# Shaping a minibinder against a MerR family regulator

The target is a MerR family transcriptional regulator from Pseudomonadaceae, possibly a single domain of it.

Target sequence: MYIGKLAKLTGCTPKAIRLYEELGLFEAPPRQGRYRVYTPHHVDIVRLIRVAQSVGFKLSEMSELLAEKQLKRRFPLELASAGIELKRLQVQAQIAELHALDARLVELKEEVSRLFSEQPQQQCRG

Starting binder: GAELLEVAARLAIGSGNPEVYLEQLRKLLAKSAEEGPSAKEDARRLLRELKRRLRRLERSGDRSPKAQRKIRVLRRMIRIFEEFLQ

Co-folded model of the target and the binder:
């Protein structure tokens, strides 16, 4: 298939697909004349790239993980799994921070209620 | 394990905001020291790889802003690993 059909099937622009190739996120497809010919495997790869972006991976980060050709003959499953796990650790830390903030908000609400419920009409004015 | 250290280093090089990955790298090194004697060996291997990459990038003559950012990140990681190994 040509780049126009790949773009339709994946929801990407042709410009984005060319950028992915330039960054080395997949191997350059064979040509038929002057046009690149993409396979169904490229649909899967492009969709995987979009999923990775949606969960917070930058293209430059993906490029660094896949940059060395020594990993090119086999998808680096161990490195990819570790990268996902590292992202999970980051998200888990953020969840813990948000839980702590929520607890502090409950405490604040209780303190405000305690301080101002005894004289509600006086303390707000002065 | 050693895979998390390698990925944190690679992602730090590729990131526009390496601070998150550098902090994670410090934490991973500290935790790996609790897990056994292989932690220092893994750190030495990765340190050698980082030094090789830094030398390669410096010798390339690439003075672009991207290359300079990578050089700065590599130097910071090398210090982190060296401090861990001392």

Every structure and every effect on binding described here is a computed prediction, not a measurement.

## Helix 1 and its neighbor on helix 2

Round 1. Binder Leu4, on helix 1, rests against target Ala82 and Glu85. Does the L4R variant bind less or more avidly than the starting design?

Prediction: About equally avidly, so the start remains the running best. Arg4 only grazes target Ala82 and Leu86, and binder Gln24 loses target Gln90, apparently at little cost.

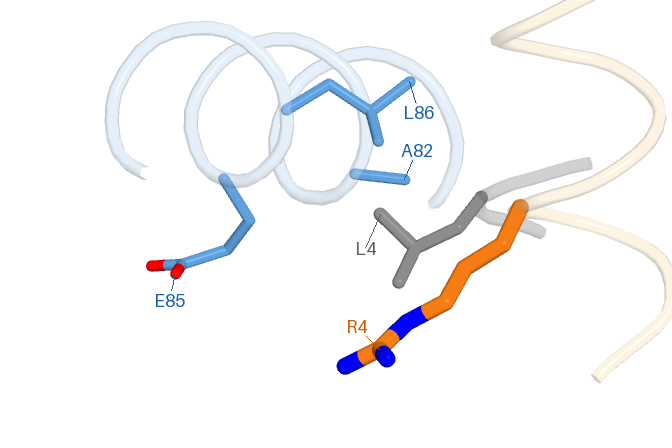
L4R beside target Ala82, Glu85 and Leu86, with the old side chain gray, the new one orange and target residues blue. Here and below, any dashes link polar atoms that lie close in one sampled model; only those that persist from model to model count as bonds in the text.

Round 2. Binder Tyr21, on helix 2, hydrogen-bonds to target Glu61 and lies against it and Leu86. Would you estimate that Y21K strengthens, weakens or preserves binding?

Prediction: Weakens, by this estimate, and Tyr21 stays. No reliable bound arrangement emerges. Lysine could in principle pair with a glutamate, but probably cannot replace the ring's packing.

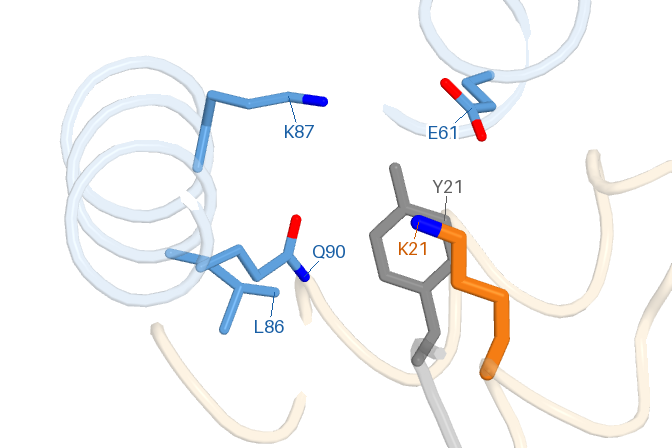
Y21K with target Glu61, Leu86, Lys87 and Gln90.

Round 3. Binder Leu4 touches target Ala82 and Glu85, while binder Leu11, further along helix 1, touches target Glu61 and Leu65. What does L4M+L11M do to affinity?

Prediction: Raises it in the model, making this the running best. Met4 adds target Leu86, Met11 trades target Leu65 for Phe57, and binder Tyr21 gains a hydrogen bond to target Lys87. Flexible methionines may follow this nonpolar surface better, though neither mutation can be credited alone.

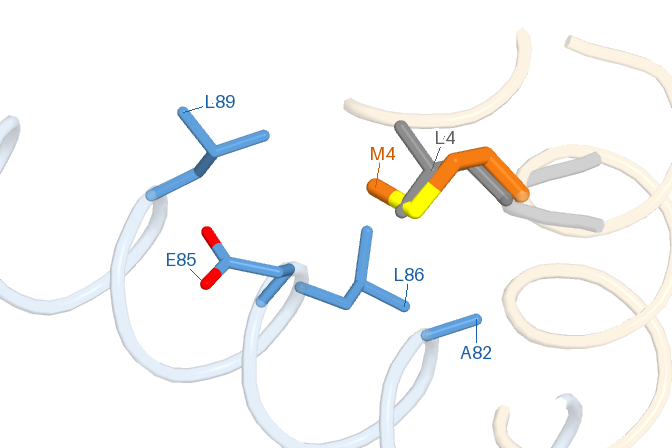
L4M with target Ala82, Glu85, Leu86 and Leu89.

## Around target Ser60 and Glu64

Round 4. Binder Arg10, on helix 1, hydrogen-bonds to the target's Glu64 backbone, touches its Leu65 and forms a salt bridge with its Glu68. Does R10K bind less or more avidly than the running best?

Prediction: About equally avidly, and Arg10 is kept. Lys10 lies against target Glu64 and Leu65 without either polar link, suggesting that those links are dispensable in this design.

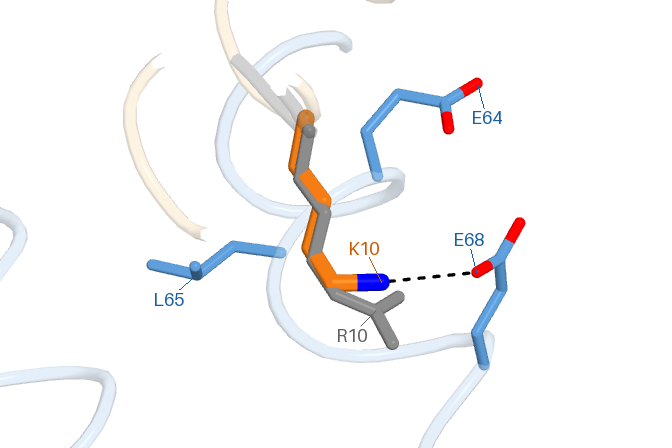
R10K with target Glu64, Leu65 and Glu68.

Round 5. Binder Gly14, at the end of helix 1, hydrogen-bonds through its backbone to target Ser60. Does G14A strengthen, weaken or preserve binding?

Prediction: Preserves it, by this estimate, and Gly14 stays. Ala14 keeps the bond and touches target Glu64, which gains a salt bridge to binder Arg10 but loses binder Ile13 and Lys70. These exchanges may cancel out.

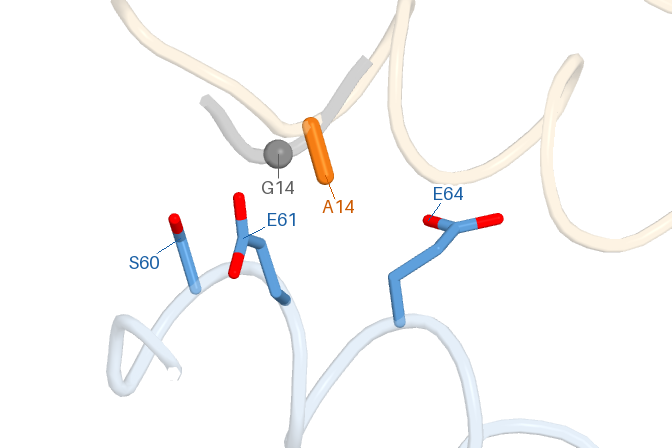
G14A with target Ser60, Glu61 and Glu64.

Round 6. Binder Gly14 still offers only its backbone to target Ser60. What does G14Y do to affinity?

Prediction: Lowers it in the model, so glycine remains. Tyr14 makes the same contacts as alanine did, and binder Arg10 again pairs with target Glu64. That glutamate loses binder Ile13 and Arg53, while binder Tyr21 loses its bond to target Lys87. The bulky ring probably unsettles its neighbors.

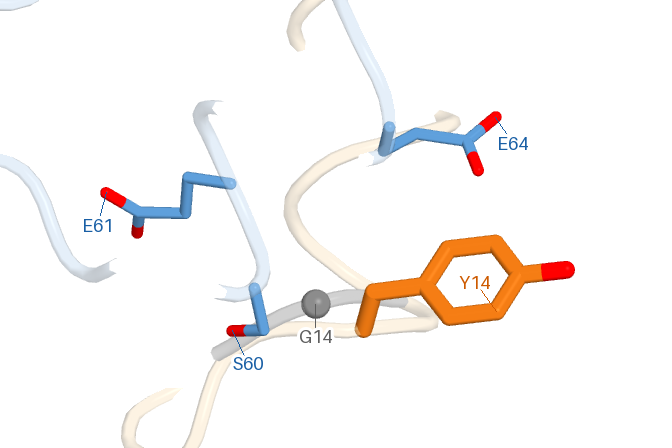
G14Y with target Ser60, Glu61 and Glu64.

## The nonpolar center and its rim

Round 7. Binder Met11 touches target Phe57 and Glu61. Binder Gln24, on helix 2, lies against target Leu86 and Gln90, hydrogen-bonding to the former's backbone and to the latter. Does M11K+Q24V bind less or more avidly than the running best?

Prediction: Far less avidly, and the pair is dropped. The binder cannot be placed with confidence. A charge in a largely nonpolar site and a valine lacking glutamine's hydrogen-bonding groups are both plausible causes.

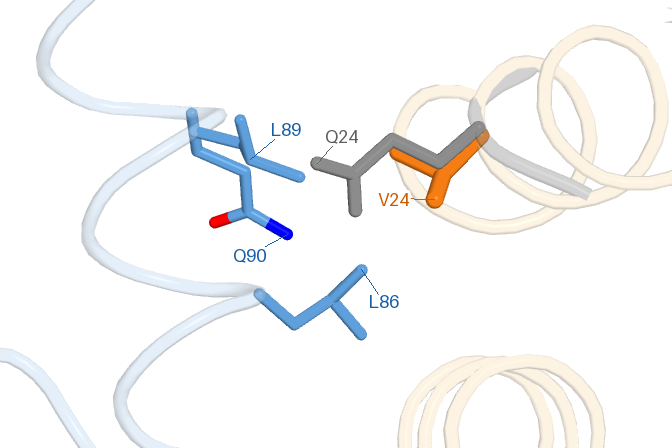
Q24V, laid onto the earlier design's pose, with target Leu86, Leu89 and Gln90.

Round 8. Binder Val7, in the middle of helix 1, sits among target Leu65, Leu79, Ala82 and Leu86. What is your best estimate: does V7A strengthen, weaken or preserve binding?

Prediction: Strengthens it greatly, by this estimate, and V7A joins the running best. Ala7 touches only target Ala82, while binder Ser15, in the loop after helix 1, gains a hydrogen bond to target Glu61. A smaller side chain may let the helix settle closer, and alanine also favors helices more than valine does.

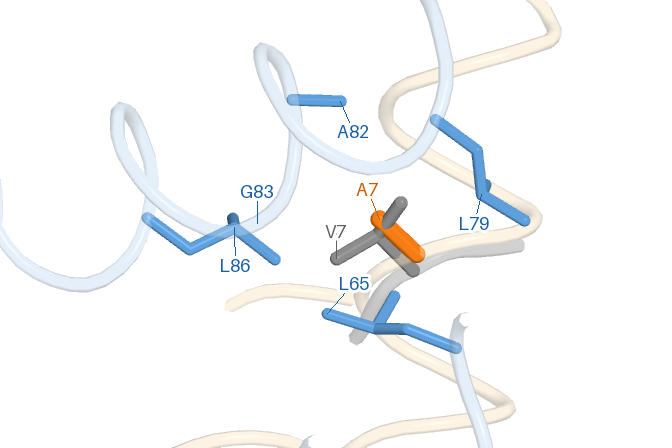
V7A with target Leu65, Leu79, Ala82, Gly83 and Leu86.

Round 9. Binder Ala7 touches target Ala82. Binder Arg10 keeps its polar links and now lies along target Glu64, Leu65 and Leu79. What does A7I+R10K do to affinity?

Prediction: Lowers it sharply in the model, leaving no dependable pose, and neither mutation is kept. Because R10K was tolerated earlier, crowding by the branched isoleucine is the likelier cause, although lysine was tested alone only alongside binder Val7.

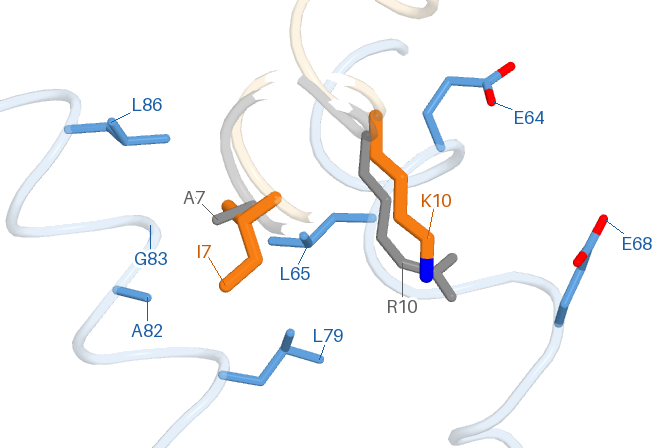
A7I+R10K with target Glu64, Leu65, Glu68, Leu79, Ala82, Gly83 and Leu86.

Round 10. Binder Ile13, late in helix 1, leans on target Glu64. Does I13L bind less or more avidly than the running best?

Prediction: About equally avidly, so Ile13 stays. Leu13 makes the same contact, suggesting that the branching pattern matters little here.

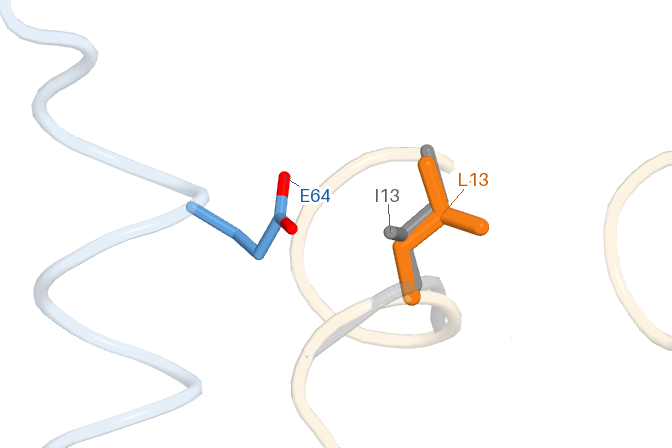
I13L with target Glu64.

Round 11. Binder Met11 touches target Phe57, Glu61 and Leu65. Binder Tyr21 hydrogen-bonds to target Glu61 and Lys87 and rests on Glu61 and Gln90. Does M11F+Y21F strengthen, weaken or preserve binding?

Prediction: Weakens, by this estimate, and the running best stands. Phe11 adds target Gly83 and Leu86, but Phe21, lacking the hydroxyl, keeps only target Gln90. Binder Ser15 loses target Glu61, and binder Arg10 nears the like-charged target Lys69. Lost hydrogen bonds may outweigh the extra packing, though either mutation could be responsible.

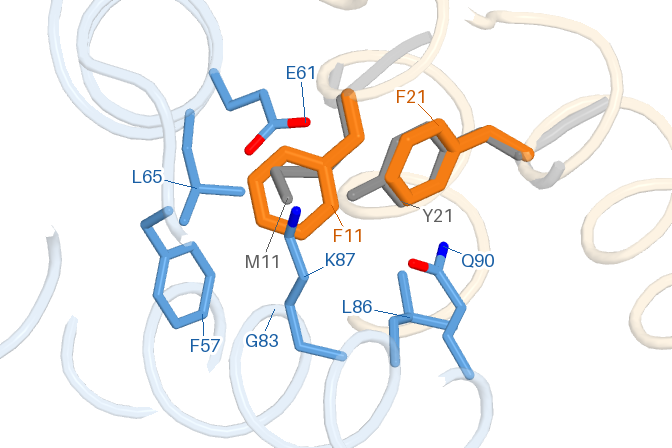
M11F+Y21F with target Phe57, Glu61, Leu65, Gly83, Leu86, Lys87 and Gln90.

## The flanks of helices 1 and 2

Round 12. On helix 1, binder Glu6 touches target Leu79, and binder Ala8 touches target Leu86. What does E6R+A8T do to affinity?

Prediction: Lowers it greatly in the model, and both are discarded. Each new residue keeps its partner, yet binder Met11 loses target Leu65 and binder Ser15 loses target Glu61. The charge reversal or the branched threonine may shift the helix, but their own contacts do not explain the drop.

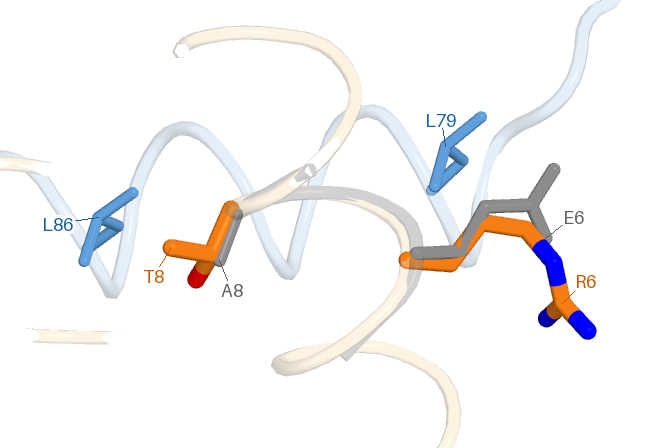
E6R+A8T with target Leu79 and Leu86.

Round 13. Binder Ile13 touches target Glu64, while binder Glu19, on helix 2, has no lasting target contact. Does I13L+E19D bind less or more avidly than the running best?

Prediction: About equally avidly, and neither is adopted. Leu13 still meets target Glu64, and Asp19 finds no partner. Binder Tyr21 stops resting on target Glu61 but keeps its hydrogen bonds. Both mutations conserve side-chain chemistry, which probably explains the tolerance.

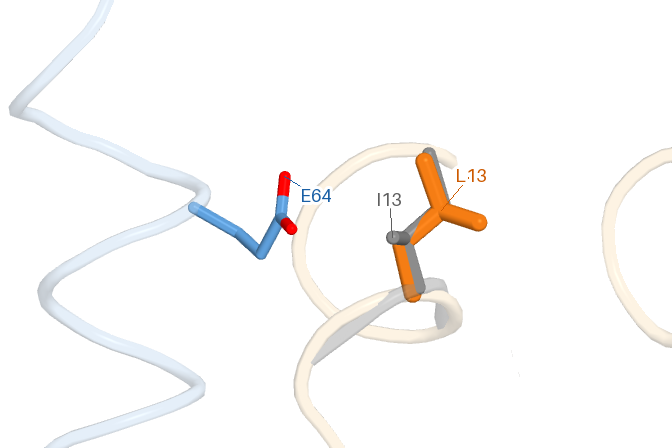
I13L with target Glu64.

Round 14. Binder Ala8 sits against target Leu86, which binder Leu28, on helix 2, only brushes. Would you estimate that A8Y+L28H strengthens, weakens or preserves binding?

Prediction: Weakens it greatly, by this estimate, so the pair is dropped. Tyr8 still touches target Leu86, while His28 makes no stable target contact. Binder Met11 gains target Lys87, but binder Ser15 loses target Glu61, and binder Gln24 loses its bond to the target backbone. Tyrosine may wedge the surfaces apart, or histidine may disturb the binder's own packing.

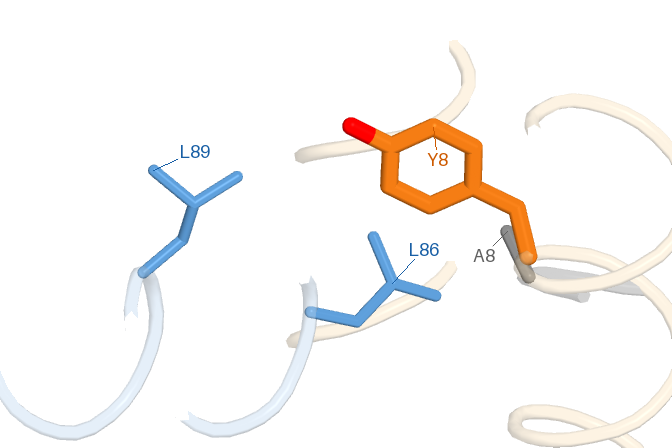
A8Y with target Leu86 and Leu89.

Round 15. Binder Arg10 spans target Glu64, Leu65, Glu68 and Leu79, and binder Val20, on helix 2, touches target Gln90. What does R10E+V20R do to affinity?

Prediction: Lowers it sharply in the model, and neither is kept. The binder docks differently, with Glu10 just skimming target Leu79. Arg20 now hydrogen-bonds to the target's Ser60, touches its Glu61, pairs with its Glu64 and approaches its positive Lys58. The acidic patch may repel Glu10 while drawing in Arg20.

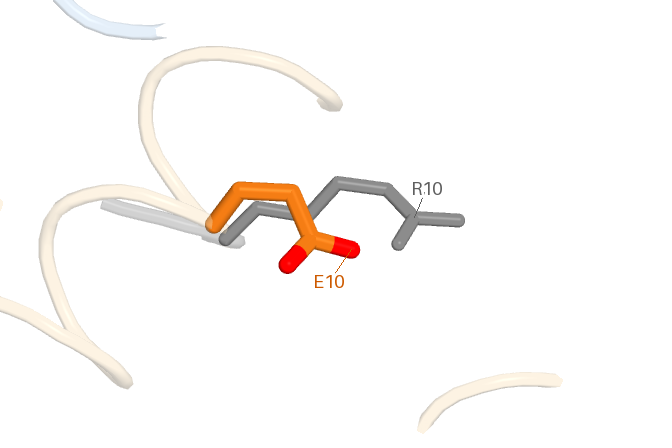
R10E, with the old binder laid onto the new pose and no target residue close enough to draw.

Round 16. Binder Lys27, on helix 2, has no persistent target contact. Does K27A bind less or more avidly than the running best?

Prediction: About equally avidly, and Lys27 stays. Ala27 finds no partner either, so this position probably contributes little to the interface.

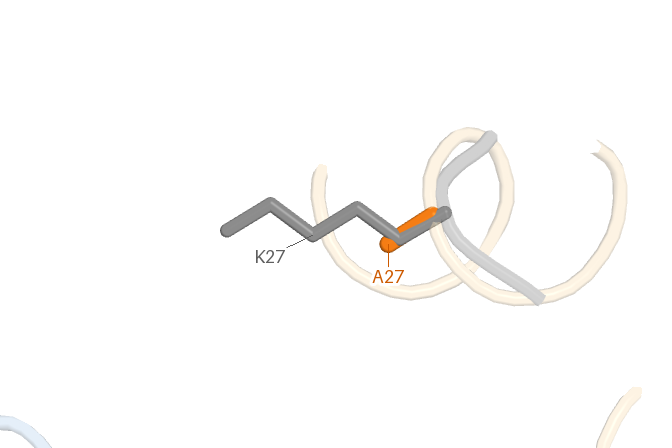
K27A, with no target residue close enough to draw.

## The whole interface

The overall best design carries L4M+V7A+L11M. It is predicted to bind far better than the start, with a confidently modelled interface.

Final binder: GAEMLEAAARMAIGSGNPEVYLEQLRKLLAKSAEEGPSAKEDARRLLRELKRRLRRLERSGDRSPKAQRKIRVLRRMIRIFEEFLQ

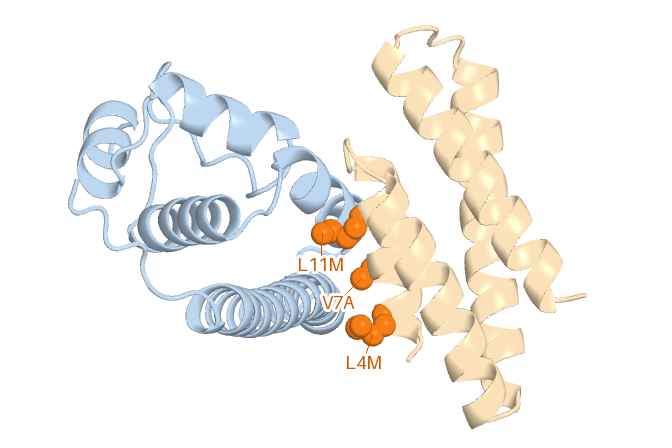
The final complex, with the target pale blue, the binder pale orange and side chains that differ from the start as orange spheres.

The predictions favor a binder whose helix 1 fits closely against the target's nonpolar surface around Leu65, Leu79, Ala82 and Leu86. The clearest preference is for a small alanine at binder position 7. Methionines at 4 and 11 are favored as a pair, and position 10 suits a long, positive side chain near target Glu64 and Glu68.

Around that center, the favored design keeps hydrogen bonds from binder Ser15 and Tyr21 to target Glu61, and from binder Gln24 to target Leu86 and Gln90. Binder Arg53 and Lys70 pair with target Glu64, but were never varied. Binder position 13 accepts isoleucine or leucine, and position 14 glycine or alanine.

The predictions disfavor valine at binder position 7, a bulky ring at 14 and lysine at 21. On the less certain evidence of paired mutations, they also discourage isoleucine at 7, larger residues at 8, charge reversals at 6 or 10, lysine at 11, and removing the hydrogen-bonding groups at 21 or 24.